# Mutating a minibinder against an alkyl sulfatase dimerisation domain

This site posed the problem of covering a broad, largely hydrophobic helical surface while accommodating the polar and charged side chains scattered across it. The target was an alkyl sulfatase dimerisation domain-containing protein from unclassified Acidobacteriota, possibly one domain of the full protein, and the binder was a three-helix, 73-residue minibinder.

Target sequence: MFTIDAMPGLQAPFRSLYDRSLDAAHAARPLAELLHDNFIPASLRDTPKAVLPYLIARDTFVQRLYAEHAGYWQANGEGVENFTRAEWALALDELGGHSEDSFRRTADRLEQRGDAALAFRVAELGLARYPNSVALLRSRARALTTLSQINSQMNPFRFIVYSEWSGKALAPVSPQ

Starting binder: MSFSSFISDFDRILSDFAFRILRYDDDDDDDDDYLREVWDDFVASLEELFRSIDKDHPEARRFFELILFFFLQ

In silico complex, binder last:
Amino acid sequence: MFTIDAMPGLQAPFRSLYDRSLDAAHAARPLAELLHDNFIPASLRDTPKAVLPYLIARDTFVQRLYAEHAGYWQANGEGVENFTRAEWALALDELGGHSEDSFRRTADRLEQRGDAALAFRVAELGLARYPNSVALLRSRARALTTLSQINSQMNPFRFIVYSEWSGKALAPVSPQ
Amino acid sequence: MSFSSFISDFDRILSDFAFRILRYDDDDDDDDDYLREVWDDFVASLEELFRSIDKDHPEARRFFELILFFFLQ
């Protein structure tokens, strides 16, 4: 429950997250690896009222801390170049031999394997190249539904985002 | 308000909240007023954000409303 009673129990978890994230930044650990830890400090076990506030703020806190201490660029040079979705989609389209079905098959295979976030991204990149593809729209919608479901308890921030996107993912394609 | 603007404001409100809690000096018992101020500012910011999100984003609005109900204790 997200109430003022949570406040005394939040400092130790955020201190742990801060120290862990600062150490990671100093060690040049990629931000994405740090976020994928889904870190739950042991101090939360004793303060169940702090769990929801921690979970909803965890990723935003890590990202802001990393931006302040690591700047624009990630370890190993990630971020030195920035590409639009259309530019990444072009590269993947070349790799797949200019095939809408290559995007669709890849997205569906990734979701079957349990990688719904990657499935969503591949479907989005495919839609940047083939914007009227009903098959890719369906692949994206399926992945967004899965993402909403799997984040519903452990990542409330992502749950809000994916729930909203999922509700709009099957908007009708223009008649023709 | 666009959904991107909502997400950006929500992200900023959450990270500000977390940084202010981190700066709380636990060794000073007089800092209960500080934590109450942090809480009050956080709730006010969330209420303002809720008032600005429009009906074009029904899932985000519904979930955010549930969060606010829990804050109104």

All structures were modelled, so every effect on binding is a prediction, not a measurement. Each variant was made from, and compared with, the best binder so far, called the reference.

## Tyr24His

Binder Tyr24, in the loop after helix 1, lay against target Gln11 and formed a backbone hydrogen bond with it. Histidine here was predicted to be neutral and was not kept. Both interactions survived, suggesting that neither required tyrosine.

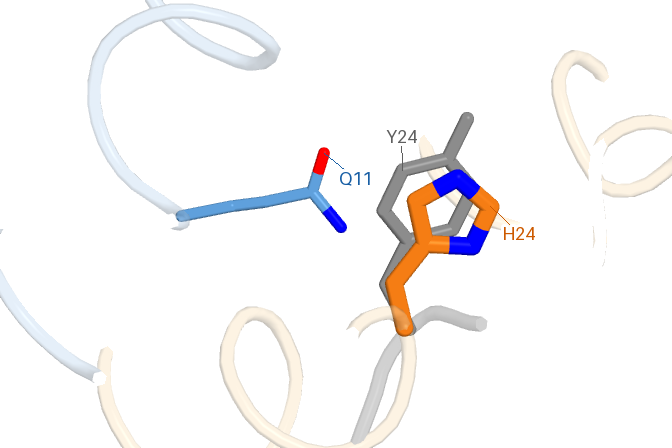
Tyr24His beside target Gln11, with the old side chain in gray, the new one in orange and the target residue in blue. These views use one predicted model apiece and draw its polar contacts as dashes; the text follows the consensus of the predictions, so the two can differ.

## Phe63Pro

In helix 3, binder Phe63 rested on target Phe159 and Ile160. The mutation to proline was predicted to be beneficial, and this variant became the reference. Pro63 kept both partners. Binder Phe6, Leu14 and Glu59 gained contacts with target Ile160, Thr60 and Gly167, respectively, while binder Ile7 left target Phe157. Proline often disrupts helices, but its compact ring may have let neighbouring residues settle closer.

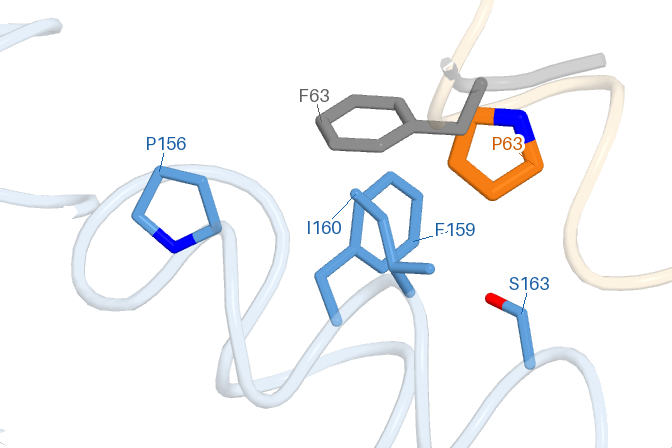
Phe63Pro with target Pro156, Phe159, Ile160 and Ser163.

## Ala60Ser

Binder Ala60, early in helix 3, touched target Glu164 and made a backbone hydrogen bond to it. Serine was predicted to be deleterious and was dropped. It held no stable target contact, and binder His57 also lost its hold on Glu164. Its added polarity or lower helix propensity may have unsettled this corner.

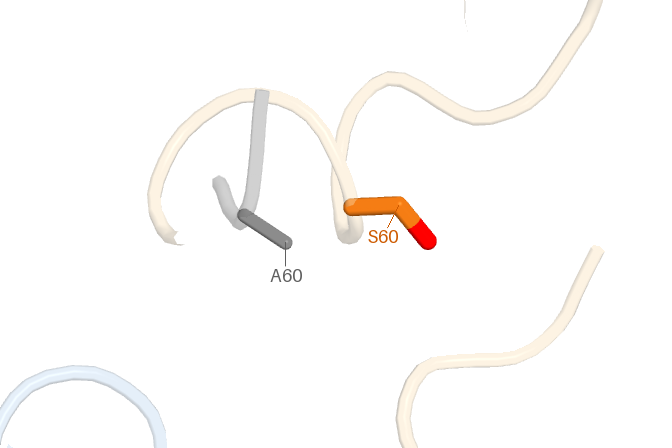
Ala60Ser, with the old binder overlaid on the new pose and no target residue near enough to draw.

## Tyr24Trp

Tryptophan replaced binder Tyr24, the loop residue against target Gln11. The prediction was neutral, so the reference stood. The larger ring also reached target Pro8, and binder Ile21 and Leu22 gained backbone hydrogen bonds to Gln11, but these additions brought no evident advantage.

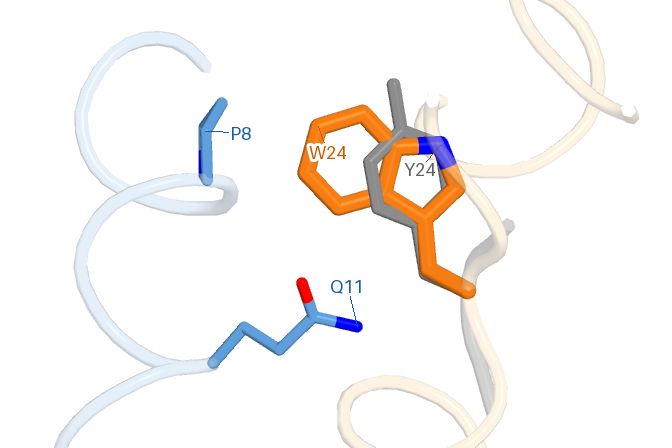
Tyr24Trp with target Pro8 and Gln11.

## Tyr24Trp, Trp39Tyr and Phe71Leu

Binder Tyr24 touched target Gln11, binder Trp39 in helix 2 touched target Ile4 and Met7, and binder Phe71 in helix 3 touched target Leu52 and Pro53. Together, the three mutations were predicted to be beneficial, and all were carried forward.

Trp24 again reached target Pro8. Tyr39 covered target Phe2, Thr3, Ile4 and Met7 and hydrogen-bonded to the Phe2 backbone. Leu71 retained the old contacts, added target Phe2 and Ile56, and formed a backbone-to-backbone hydrogen bond with Phe2. A better fit around the target's N-terminus was a plausible cause, though no single mutation could be credited.

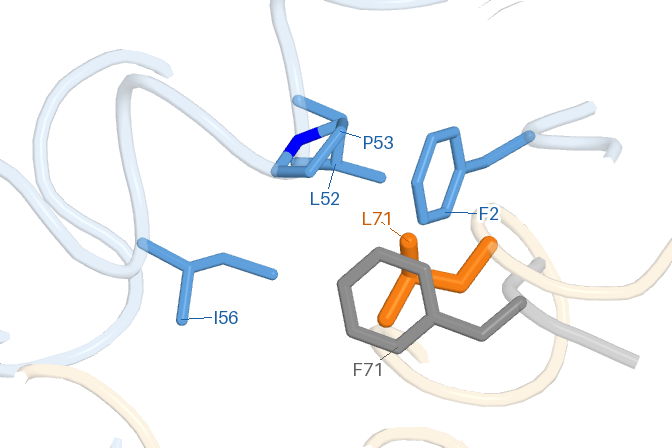
Phe71Leu with target Phe2, Leu52, Pro53 and Ile56.

## Glu59Leu

Binder Glu59, in helix 3, contacted target Gly167 and sat near the like charge of target Glu164. Substituting leucine was predicted to be deleterious, and glutamate stayed. Leu59 only grazed target Ile160, while binder Phe17 and Leu71 lost target Phe14 and Ile56, respectively. Such losses may have outweighed both the relief of charge repulsion and the contacts regained along helix 1.

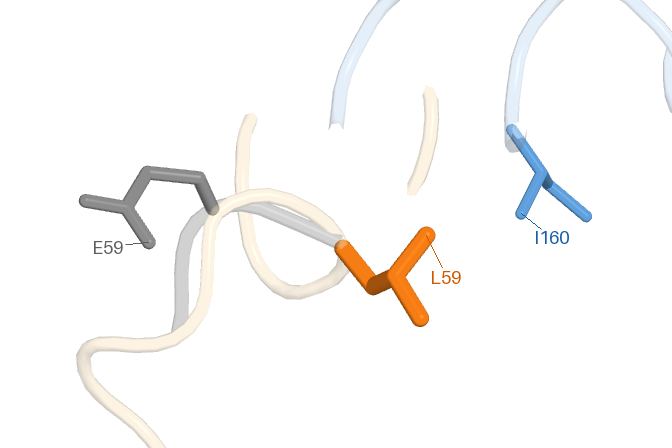
Glu59Leu near target Ile160, with the old binder overlaid on the new pose.

## Ala60Trp

This variant put tryptophan at binder Ala60, which lay against target Glu164. The predicted effect was strongly deleterious, and the reference was unchanged. Trp60 merely brushed target Glu164 and Lys168, without the backbone hydrogen bond. Taken with the serine result, this suggested a position suited to a small, helix-favoring side chain.

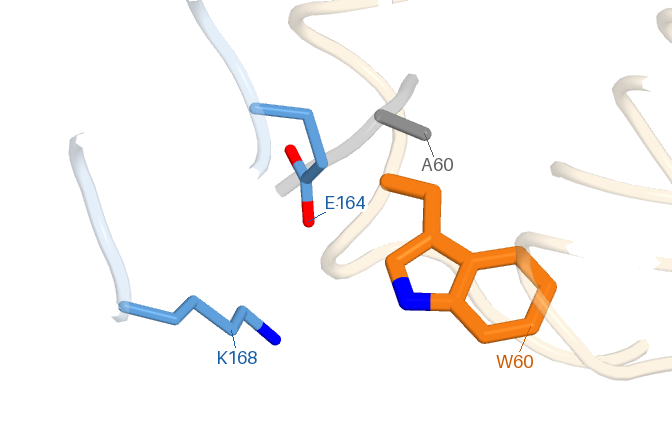
Ala60Trp near target Glu164 and Lys168, with the old binder overlaid on the new pose.

## Leu14Ser

Midway along helix 1, binder Leu14 contacted target Ile56, Ala57, Thr60 and Phe157. Serine was predicted to be beneficial and entered the reference. It stayed against Ile56 and Ala57 and hydrogen-bonded to Thr60. Binder Ile7, Ser15 and Phe42 picked up target Phe157, Thr60 and Ile56, respectively. A small polar partner for the threonine probably allowed closer packing around it.

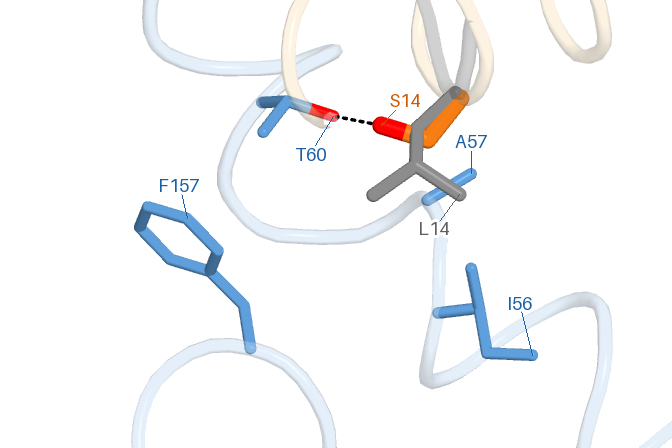
Leu14Ser with target Ile56, Ala57, Thr60 and Phe157.

## Phe64Ala

Binder Phe64, in helix 3, leaned on target Ile160. Trimming it to alanine was predicted to be neutral and was not adopted. Ala64 scarcely reached Ile160, but binder Phe3 and Phe50 now touched that residue, perhaps offsetting this and other lost contacts.

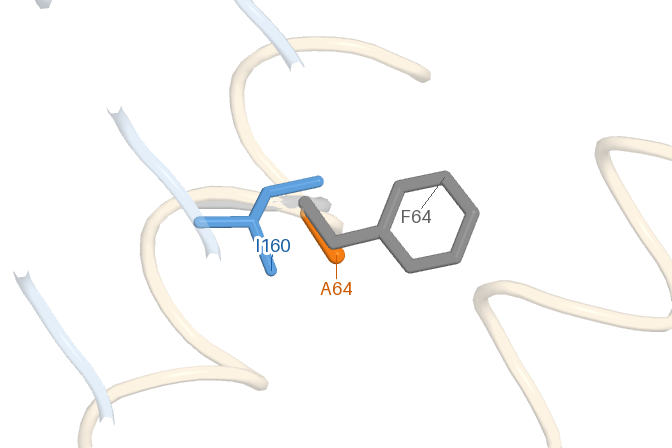
Phe64Ala with target Ile160.

## Phe17Asn, Phe64Val and Phe70Glu

Binder Phe17, in helix 1, nestled among target Phe2, Met7, Leu10, Phe14 and Pro53. In helix 3, binder Phe64 touched target Ile160, and binder Phe70 skimmed target Met1 and Leu52. The combination was predicted to be strongly deleterious and was discarded.

Asn17 had no persistent contact, Val64 and Glu70 made only marginal ones, and binder Ser14 lost its hydrogen bond to target Thr60. Removing Phe17 from its hydrophobic cluster was the likeliest cause, although that mutation was never tested alone.

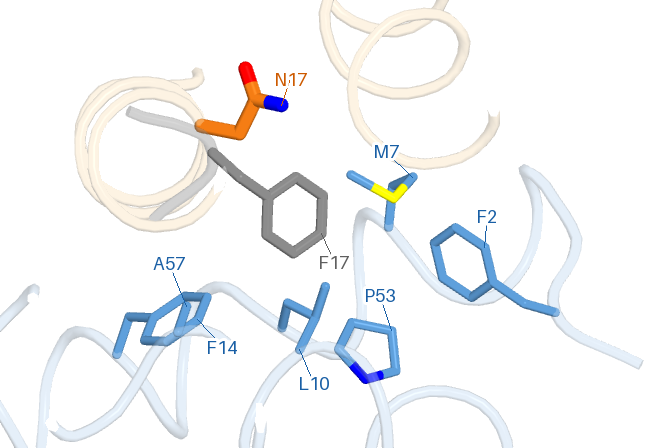
Phe17Asn with target Phe2, Met7, Leu10, Phe14, Pro53 and Ala57.

## Ile21Glu

Near the end of helix 1, binder Ile21 contacted target Met7, Leu10, Gln11 and Phe14. Glutamate was predicted to be highly deleterious, so isoleucine remained. Glu21 kept only a faint contact with Gln11, and the backbone hydrogen bonds from binder positions 21 and 22 disappeared. The cost of burying a charge likely kept it off this nonpolar patch.

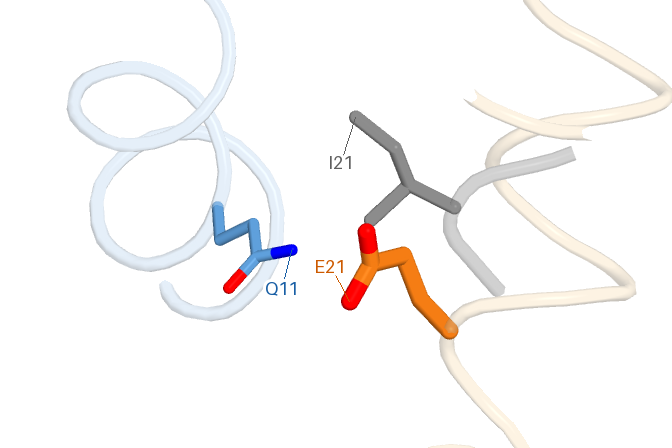
Ile21Glu near target Gln11, with the old binder overlaid on the new pose.

## Phe3Leu, Phe10Ile and Phe42Arg

In helix 1, binder Phe3 covered target Val161, Glu164 and Trp165, and binder Phe10 covered target Ile56, Phe157 and Ile160. Binder Phe42, in helix 2, met target Phe2 and Ile56. Mutating all three was predicted to be strongly deleterious, and the reference stood. No reliable binding arrangement emerged, so new contacts could not be assigned. Lost aromatic surface, a charge facing hydrophobic residues, or both may have been responsible.

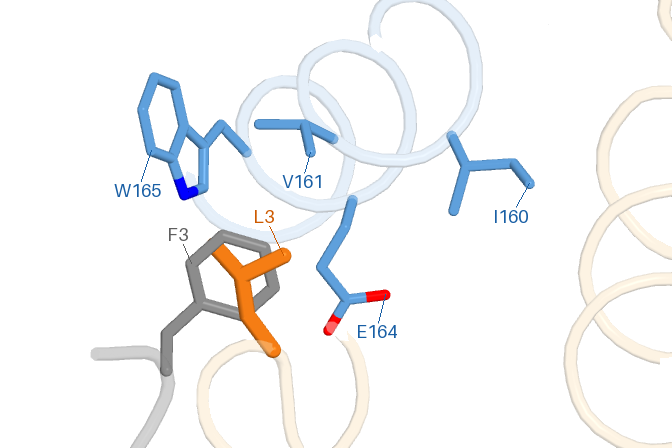
Phe3Leu with target Ile160, Val161, Glu164 and Trp165.

## Leu35Ala

Binder Leu35, in helix 2, rested against target Met7 and Pro8. Alanine gave a neutral prediction and was not retained. It only grazed target Ile4 and Met7, but binder Trp24 gained contact with Met7 and may have compensated.

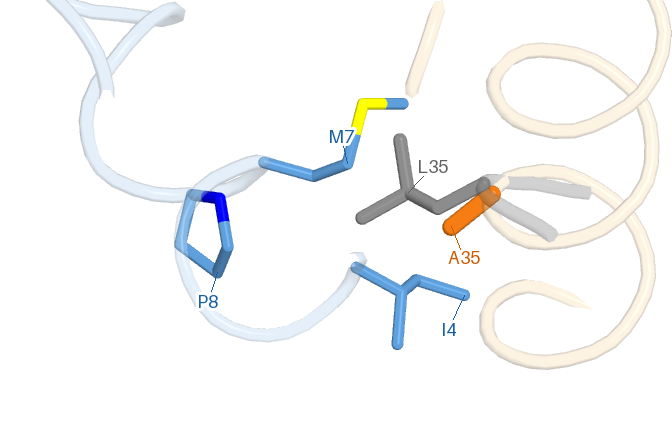
Leu35Ala with target Ile4, Met7 and Pro8.

## Ser15Pro, Phe19Leu and Leu71Glu

In helix 1, binder Ser15 touched target Thr60 and hydrogen-bonded to target Arg64, while binder Phe19 met target Phe61, Arg64 and Leu65. Binder Leu71 sat among target Phe2, Leu52, Pro53 and Ile56. This variant was predicted to be severely deleterious and was set aside.

The binder shifted on the target. Pro15 lacked the hydrogen bond, Leu19 missed Leu65, and Glu71 found no lasting partner. A mid-helix proline and a charge at a hydrophobic patch were both plausible causes, but the three effects could not be separated.

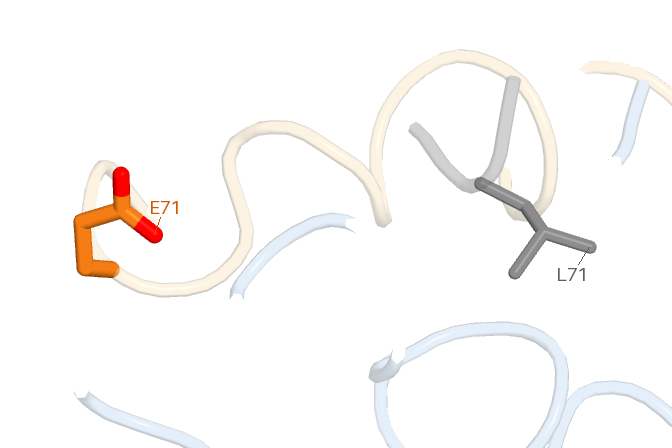
Leu71Glu, with the old binder overlaid on the new pose and no target residue within drawing range.

## Tyr39Phe

Binder Tyr39 lay across target Phe2, Thr3, Ile4 and Met7 and hydrogen-bonded to the Phe2 backbone. Removing its hydroxyl was predicted to be neutral, and tyrosine stayed. Phe39 preserved the packing without the hydrogen bond, suggesting that the ring mattered more.

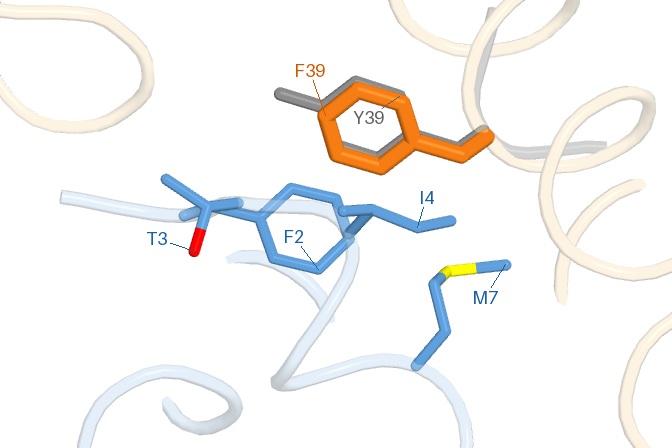
Tyr39Phe with target Phe2, Thr3, Ile4 and Met7.

## The resulting design

The best design carried Leu14Ser, Tyr24Trp, Trp39Tyr, Phe63Pro and Phe71Leu. It was predicted to be far better than the start, with a confidently modelled interface.

Final binder: MSFSSFISDFDRISSDFAFRILRWDDDDDDDDDYLREVYDDFVASLEELFRSIDKDHPEARRPFELILFFLLQ

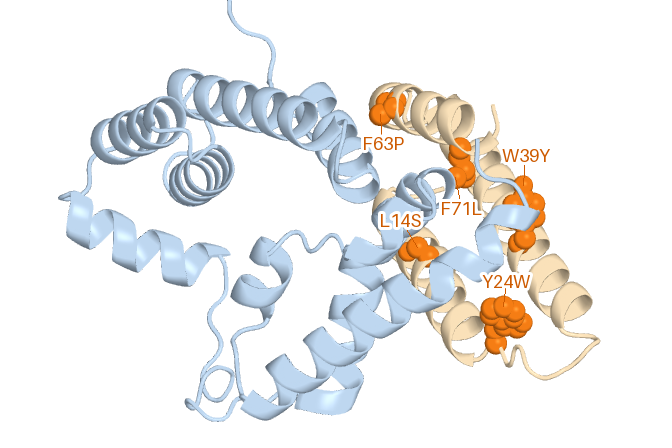
The final complex, with the target in pale blue, the binder in pale orange and the mutated side chains as orange spheres.

The predictions favored a broad hydrophobic face. Binder Ile21 needed a nonpolar side chain against target Met7, Leu10 and Phe14. Aromatic residues at binder positions 3, 10, 17, 19 and 42, along with Leu71, also appeared to carry the interface, though they were changed only in combinations. Either tyrosine or phenylalanine served at binder position 39, and positions 24, 35 and 64 tolerated the single mutations tried.

Small binder residues were favored at three places: serine at 14 beside target Thr60, alanine at 60 beside target Glu164, and proline at 63 against target Phe159 and Ile160. The predictions argued against enlarging binder Ala60, replacing binder Glu59 with leucine, and putting charged side chains onto the target's hydrophobic patches.